# Tuning a nanobody against a Zn ribbon-like protein

The nanobody in this study covers a mixed surface, where a small hydrophobic patch lies between a loop bearing both charges and a stretch rich in acidic residues. The target is a putative RNA-binding Zn ribbon-like protein from Actinomycetes, possibly one domain of it.

Target sequence: MSKVVRSDEDLLLTLLNSSPLLDGEPRDELRGPGAGAWLRTHEIPGTPRTSRELRDAIAAVVRGEARPTTLQHYLHAVRQIPVLTEEGVQWKTIGGGIGARAVLAWAALGDRLRACENDQECRLFLIDRSKPNTRRWCSMKTCGNRLKARRHHEKLKSPTD

Starting nanobody: QVQLQESGGGLVQAGDSLRLSCTTSGSTAGYKLMGWFRQAPGEEREFGASILRSDETEYADSVKGRFTISRDNAKNTVYLQMNSLKAEDTAVYYCAASRGYSFTGPEEAYYWGQGTQVTVSS

The two are predicted to dock like this:
Amino acid sequence: MSKVVRSDEDLLLTLLNSSPLLDGEPRDELRGPGAGAWLRTHEIPGTPRTSRELRDAIAAVVRGEARPTTLQHYLHAVRQIPVLTEEGVQWKTIGGGIGARAVLAWAALGDRLRACENDQECRLFLIDRSKPNTRRWCSMKTCGNRLKARRHHEKLKSPTD
Amino acid sequence: QVQLQESGGGLVQAGDSLRLSCTTSGSTAGYKLMGWFRQAPGEEREFGASILRSDETEYADSVKGRFTISRDNAKNTVYLQMNSLKAEDTAVYYCAASRGYSFTGPEEAYYWGQGTQVTVSS
């Protein structure tokens, strides 16, 4: 039976979500003495420093705070090579470290990888794999319900008529 | 959802200046690109200007040098400063929001405002 392999998309999302807000306070799993253990637990290659740099670079692009071209250097060693098969040429991607894997996963996801819309209280990201691609929050249980409760309260406070 | 509301349109004379505003309500965390399109009578909606969350801007050739897009994040407002207005600038101006990094056409907009009329008399 084949070993279950963590997808690069799930690895990317785990990396991006390593700096949540907890009770309004910034937390960074990739800082401090536990960062190495956190990376090992989540099977993310690299050091805490290089993982923070990669995470923050991709996060800035997903948020529109930087352009995609700022990630180009992660791809400099990536090559596609042709491999002959009975059905012709198959193109294989090689030369990727964790930075290349993360950036290519981001590129493949396109706008399905997004920041949670509850950006006042949440710094998490989501991947929407559904056909409509309309998901707004990292989870309905956490951020979706908070925003519904807040909107209801604001309607009670300030209907301008 | 996100609503976009334009203001600042009106009737002006050629050579005048006008500043349009687009105020957003709701969260824009998922929409990194804002911009302005315009539509003259009988024509298709055409790109005018855009601004990314990084403050990088793009302009259509027809407005480059005369129009300036800017943003005030504290007010959730995007502005279009239009200088040296010409009769051919007469159009309904629409604010738009997108998840992309550049507008390739109006189909890339997720949200539109209702538009504000700008009329430039010669």

Numbering runs sequentially along each chain and follows no antibody scheme. All structures and mutation effects here are inferred by computation, and none is measured.

Initially, the binder's CDR1 reaches target E117 and D119, while CDR2 lies along the target loop from G64 to R67. In CDR3, R99 pairs with target D111, and Y101 rests against target V61, P68 and W106. Each variant is made from the current lead, the best design so far.

## 1. E56S, E58D and Y101W

This variant should bind far less tightly than the starting design. No reliable complex emerges, leaving only the old contacts as clues. In CDR2, serine cannot keep the salt bridge from E56 to target R67, which E58 only grazes. In CDR3, tryptophan lacks the hydroxyl of Y101 and needs more room. The effects cannot be separated.

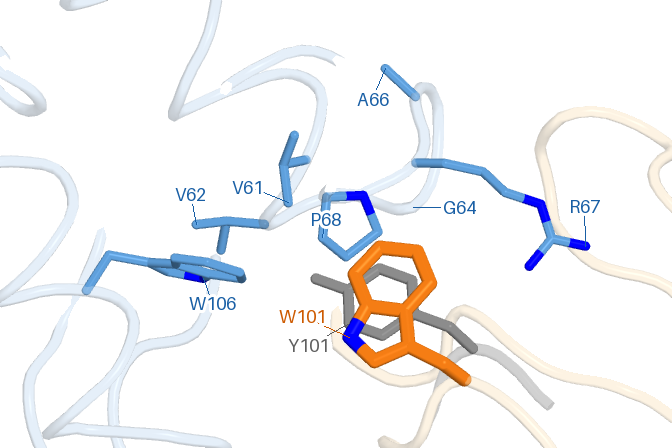
Y101W near target V61, P68 and W106, with the old side chain gray, the new one orange and target residues blue. Dashes in these pictures mark polar contacts in a single prediction; the text goes by what most predictions agree on, which may be fewer bonds.

## 2. Y31V and Y101E

As a result of Y31V and Y101E, much of the predicted affinity is lost, and the binder's placement becomes uncertain. Y31 in CDR1 only brushes target E117. The likelier cause is Y101E, which swaps an aromatic ring for a charge at the hydrophobic patch, though it is not tested alone.

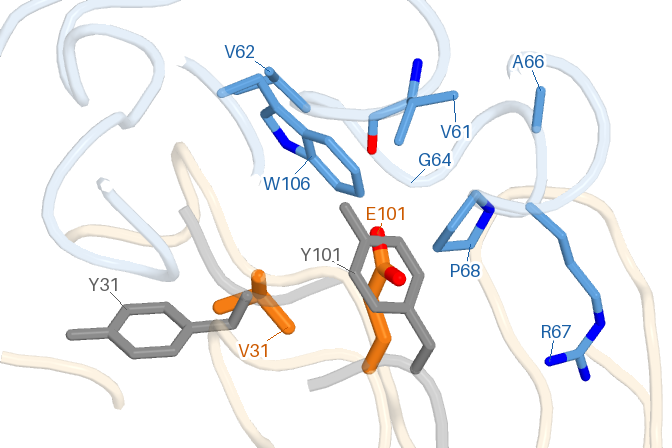
Y101E and Y31V laid onto the earlier design's pose, with target V61, P68 and W106.

## 3. S54G, E56W and G105R

Under these mutations, predicted affinity goes up. G54 keeps the backbone hydrogen bond to target G64 but gives up serine's contact with E65. W56 loses the salt bridge to target R67 yet still lies against it, as aromatic rings often do with arginine. R105 in CDR3 makes no lasting contact.

Binder S27 and R53 also shed contacts, so the interface does not readily explain the gain. All three mutations carry forward into the new lead.

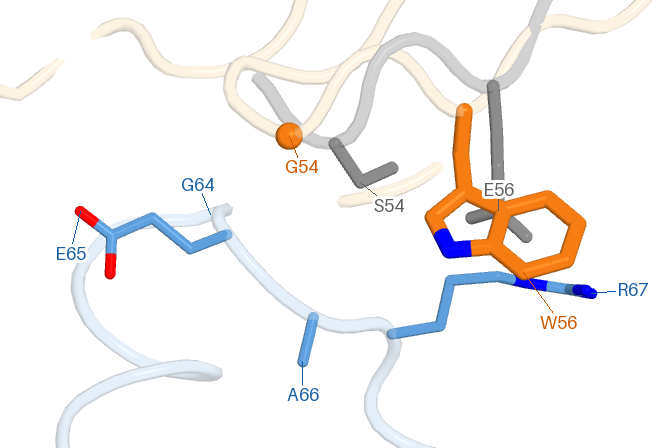
S54G and E56W beside the target loop from G64 to R67.

## 4. F103M

Versus the current lead, the F103M variant is predicted to be about as good a binder. Neither side chain at this CDR3 position steadily touches the target, which probably explains the tolerance. Binder S27 regains its contact with target E117, but the lead is unchanged.

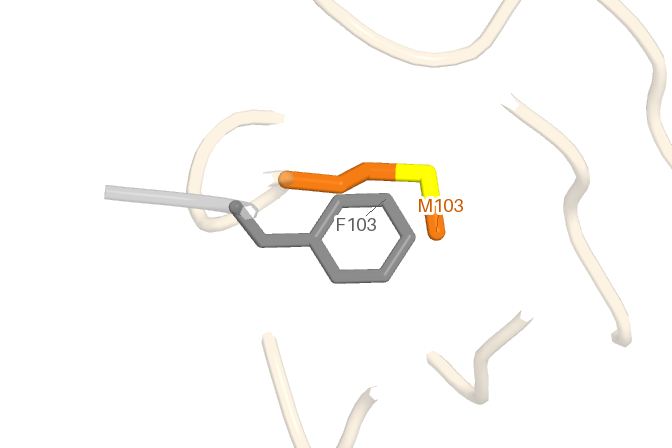
F103M, with no target residue close enough to be drawn.

## 5. G54K

The G54K variant is expected to bind less tightly than the current lead. Lysine reaches target E65 without forming a salt bridge, and the backbone hydrogen bond to G64 disappears. Binder K32 and L52 also lose touch with target R63 and R67, respectively. The long side chain may disturb how CDR2 sits, so glycine stays.

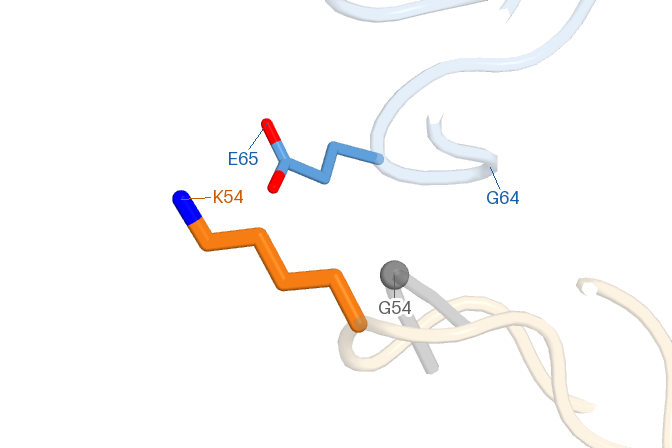
G54K next to target G64 and E65.

## 6. A29L and W56E

As a result of A29L and W56E, modelled affinity falls. In CDR1, A29 only skims target E117, whereas leucine presses against both E117 and D119. E56 restores the salt bridge to target R67, and binder K32 shifts from target R63 to V62.

These contacts look useful, yet the pair is dropped. Covering carboxylates with a hydrophobic group may cost them favorable hydration, but neither mutation is isolated.

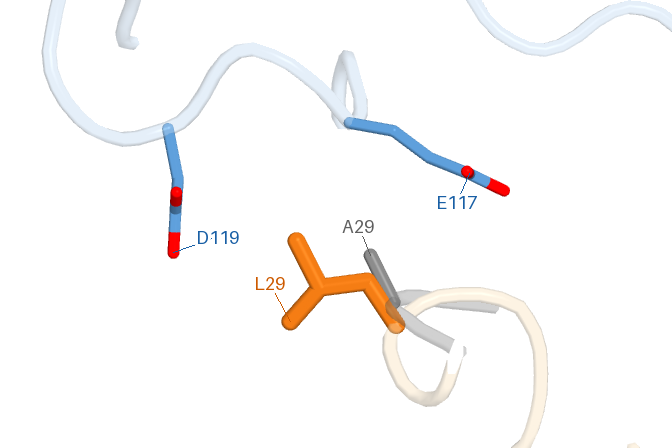
A29L beside target E117 and D119.

## 7. L52W and G54P

Under L52W and G54P, computed affinity drops sharply, and no dependable binding mode remains. In the current lead, L52 leans on target R67 and G54 bonds to the G64 backbone. Tryptophan may crowd this loop, while proline restricts the backbone and has no amide hydrogen to donate. Either could dislodge CDR2, and neither is kept.

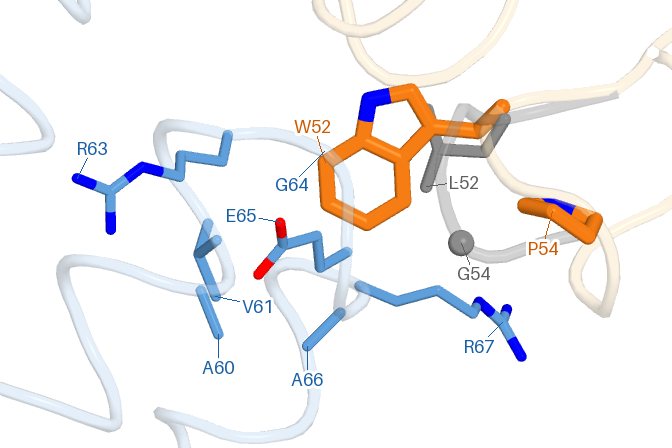
L52W and G54P laid onto the earlier design's pose, along target residues G64 to R67.

## 8. Y101L

Versus the current lead, the Y101L variant is predicted to be much the weaker binder. The complex can no longer be modelled with confidence. Tyrosine spans target V61, P68 and W106 and hydrogen-bonds to the V61 backbone. Leucine is hydrophobic too, but shorter, branched and unable to make that bond. This single mutation suggests that hydrophobicity alone is insufficient here, and Y101 stays.

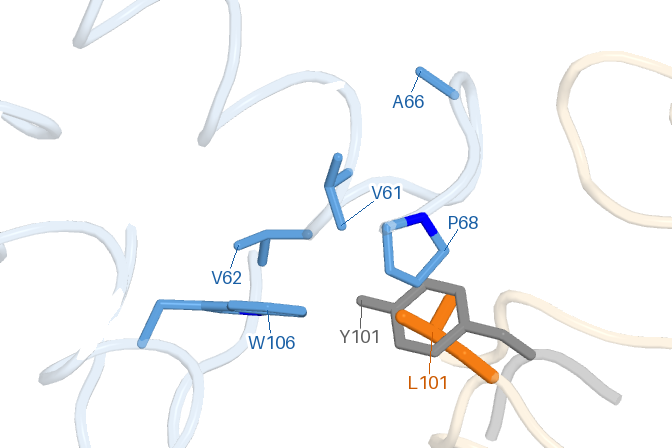
Y101L among target V61, V62, P68 and W106.

## 9. L52N and W56D

This variant should bind more tightly than the current lead. Position 52 moves from target R67 to G64, and D56 forms a salt bridge with R67. Binder T57 gains a backbone hydrogen bond to that arginine, R53 returns to target E65, and K32 moves from target R63 to V62. In exchange, G54 loses its bond to G64 and R99 lies less closely against D111.

Smaller, polar residues may let CDR2 settle better along the loop. Variant 6 also made a salt bridge to R67, so that bond alone guarantees nothing. Both mutations join the lead.

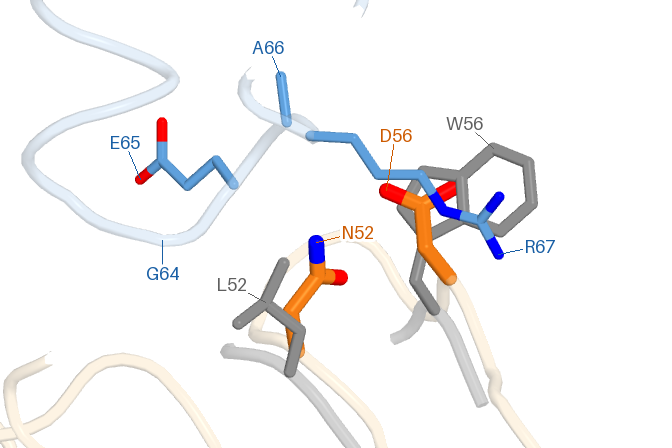
L52N and W56D facing target G64, E65, A66 and R67.

## 10. Y110N

As a result of Y110N, predicted affinity is essentially neither gained nor lost. This CDR3 tyrosine only grazes target N133 and T134, and asparagine makes no persistent contact. Unlike Y101, it appears to contribute little to the interface. The lead is unchanged.

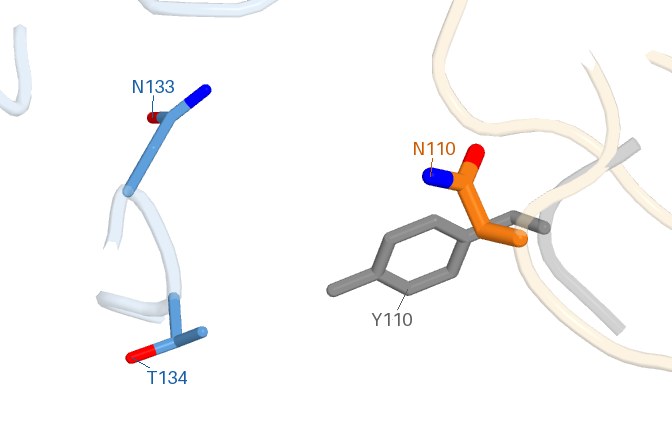
Y110N near target N133 and T134.

## 11. R53K

Under R53K, modelled affinity goes up. Lysine preserves the positive charge, the contact with target E65 and the backbone hydrogen bond that position 53 now makes with G64, although it no longer lies against G64. In CDR1, T28 gains a hydrogen bond to target D119 as A29 leaves E117.

The slimmer side chain may allow a small adjustment of the whole binder, since the new bond forms in another loop. K53 carries forward.

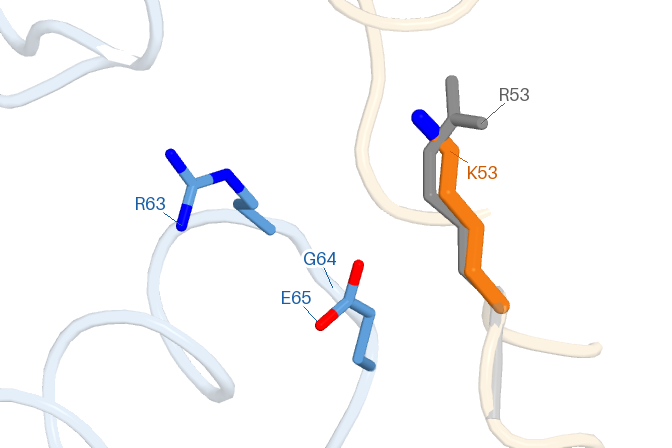
R53K alongside target R63, G64 and E65.

## 12. K32M

Versus the current lead, the K32M variant is expected to be a far weaker binder, and its position on the target is unresolved. K32 in CDR1 lies against target V62 and G64. Methionine offers similar length without the charged amine, which may interact favorably with backbone carbonyls at the end of the target helix. The lead shows no such hydrogen bond, so this explanation is tentative. K32 stays.

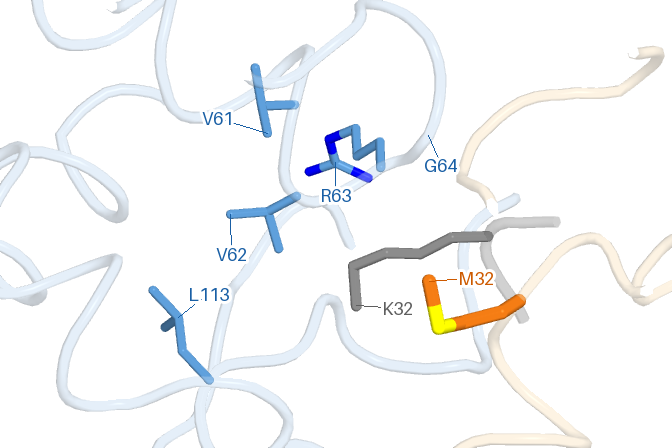
K32M near target V61, V62, R63 and G64.

## 13. T28W, G30D and G54N

This variant should bind much less tightly than the current lead. It yields no trustworthy complex. T28W removes the hydroxyl suited to bonding with target D119, and G30D puts a negative charge near target E117. G54N adds a side chain where glycine now only brushes target G64 and E65. Any of these could contribute, and all are discarded.

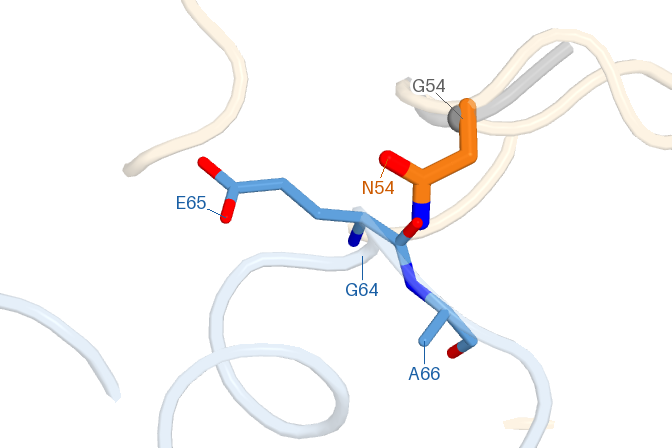
G54N laid onto the earlier design's pose, beside target G64, E65 and A66.

## 14. Y101H

As a result of Y101H, some computed affinity is lost. In the current lead, tyrosine touches target V61, V62, P68 and W106, and hydrogen-bonds to W106. Histidine keeps only V61 and P68. Its flat ring may explain why the loss is milder than with leucine, though that was tested in an earlier lead. It seems too short to span the patch, and tyrosine stays.

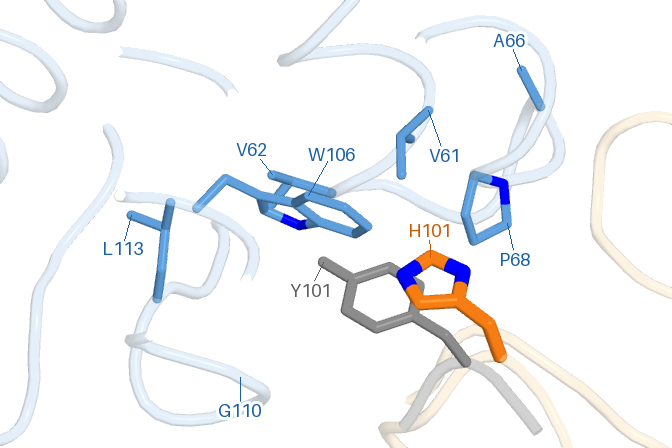
Y101H with target V61, V62, P68 and W106.

## 15. T28R, G30K and G100I

Under these mutations, predicted affinity goes down. K30 reaches target E117, which glycine only skimmed, but R28 loses threonine's hydrogen bond to D119. Neither new charge forms a salt bridge. In CDR3, I100 loses glycine's faint contact with target D111, and neighboring R99 lets go of target R114 and N133.

Binder K32 and Y101 gain hydrogen bonds to the target backbone, apparently without making up for the losses. The lead is unchanged.

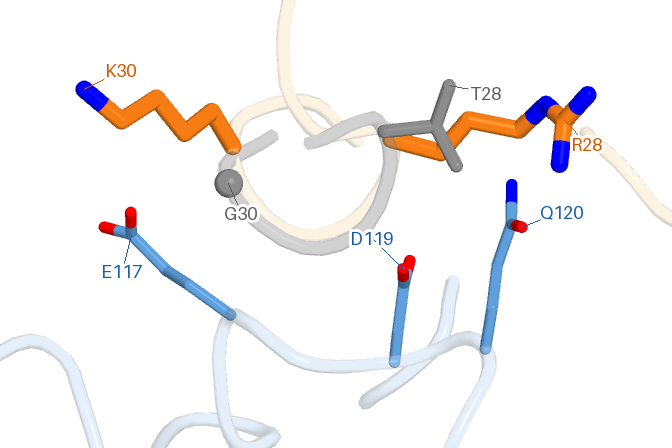
T28R and G30K near target E117, D119 and Q120.

## The resulting design

The best design overall is variant 11, which differs from the start by L52N, R53K, S54G, E56D and G105R. Its interface is modelled with confidence, and it is predicted to bind far better than the starting nanobody.

Final nanobody: QVQLQESGGGLVQAGDSLRLSCTTSGSTAGYKLMGWFRQAPGEEREFGASINKGDDTEYADSVKGRFTISRDNAKNTVYLQMNSLKAEDTAVYYCAASRGYSFTRPEEAYYWGQGTQVTVSS

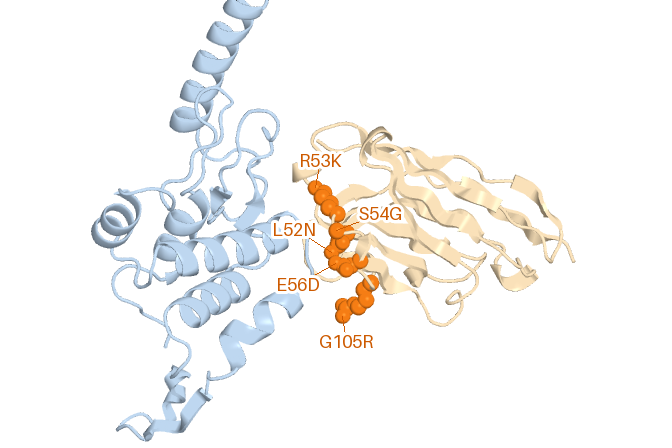
The final complex, with the target pale blue, the binder pale orange and side chains that differ from the start as orange spheres.

## What this target wants from a binder

The predictions favor tyrosine at binder position 101, covering target V61, V62, P68 and W106, and lysine at 32, beside target V62 and G64. Single substitutions at either position lower predicted affinity.

Along the target's G64 to R67 loop, they favor a polar CDR2: asparagine at 52, lysine at 53, glycine at 54 and aspartate at 56 to pair with R67. The support for N52 and D56 applies to them as a pair. Binder S27 and T28 supply hydrogen bonds to target E117 and D119, and R99 pairs with target D111, though none of these three is tested alone.

Binder positions 103 and 110 tolerate the changes tried. The predictions argue against long or rigid residues at 54, bulky additions at 28 to 30, and adding positive charge merely because an acidic target residue is nearby.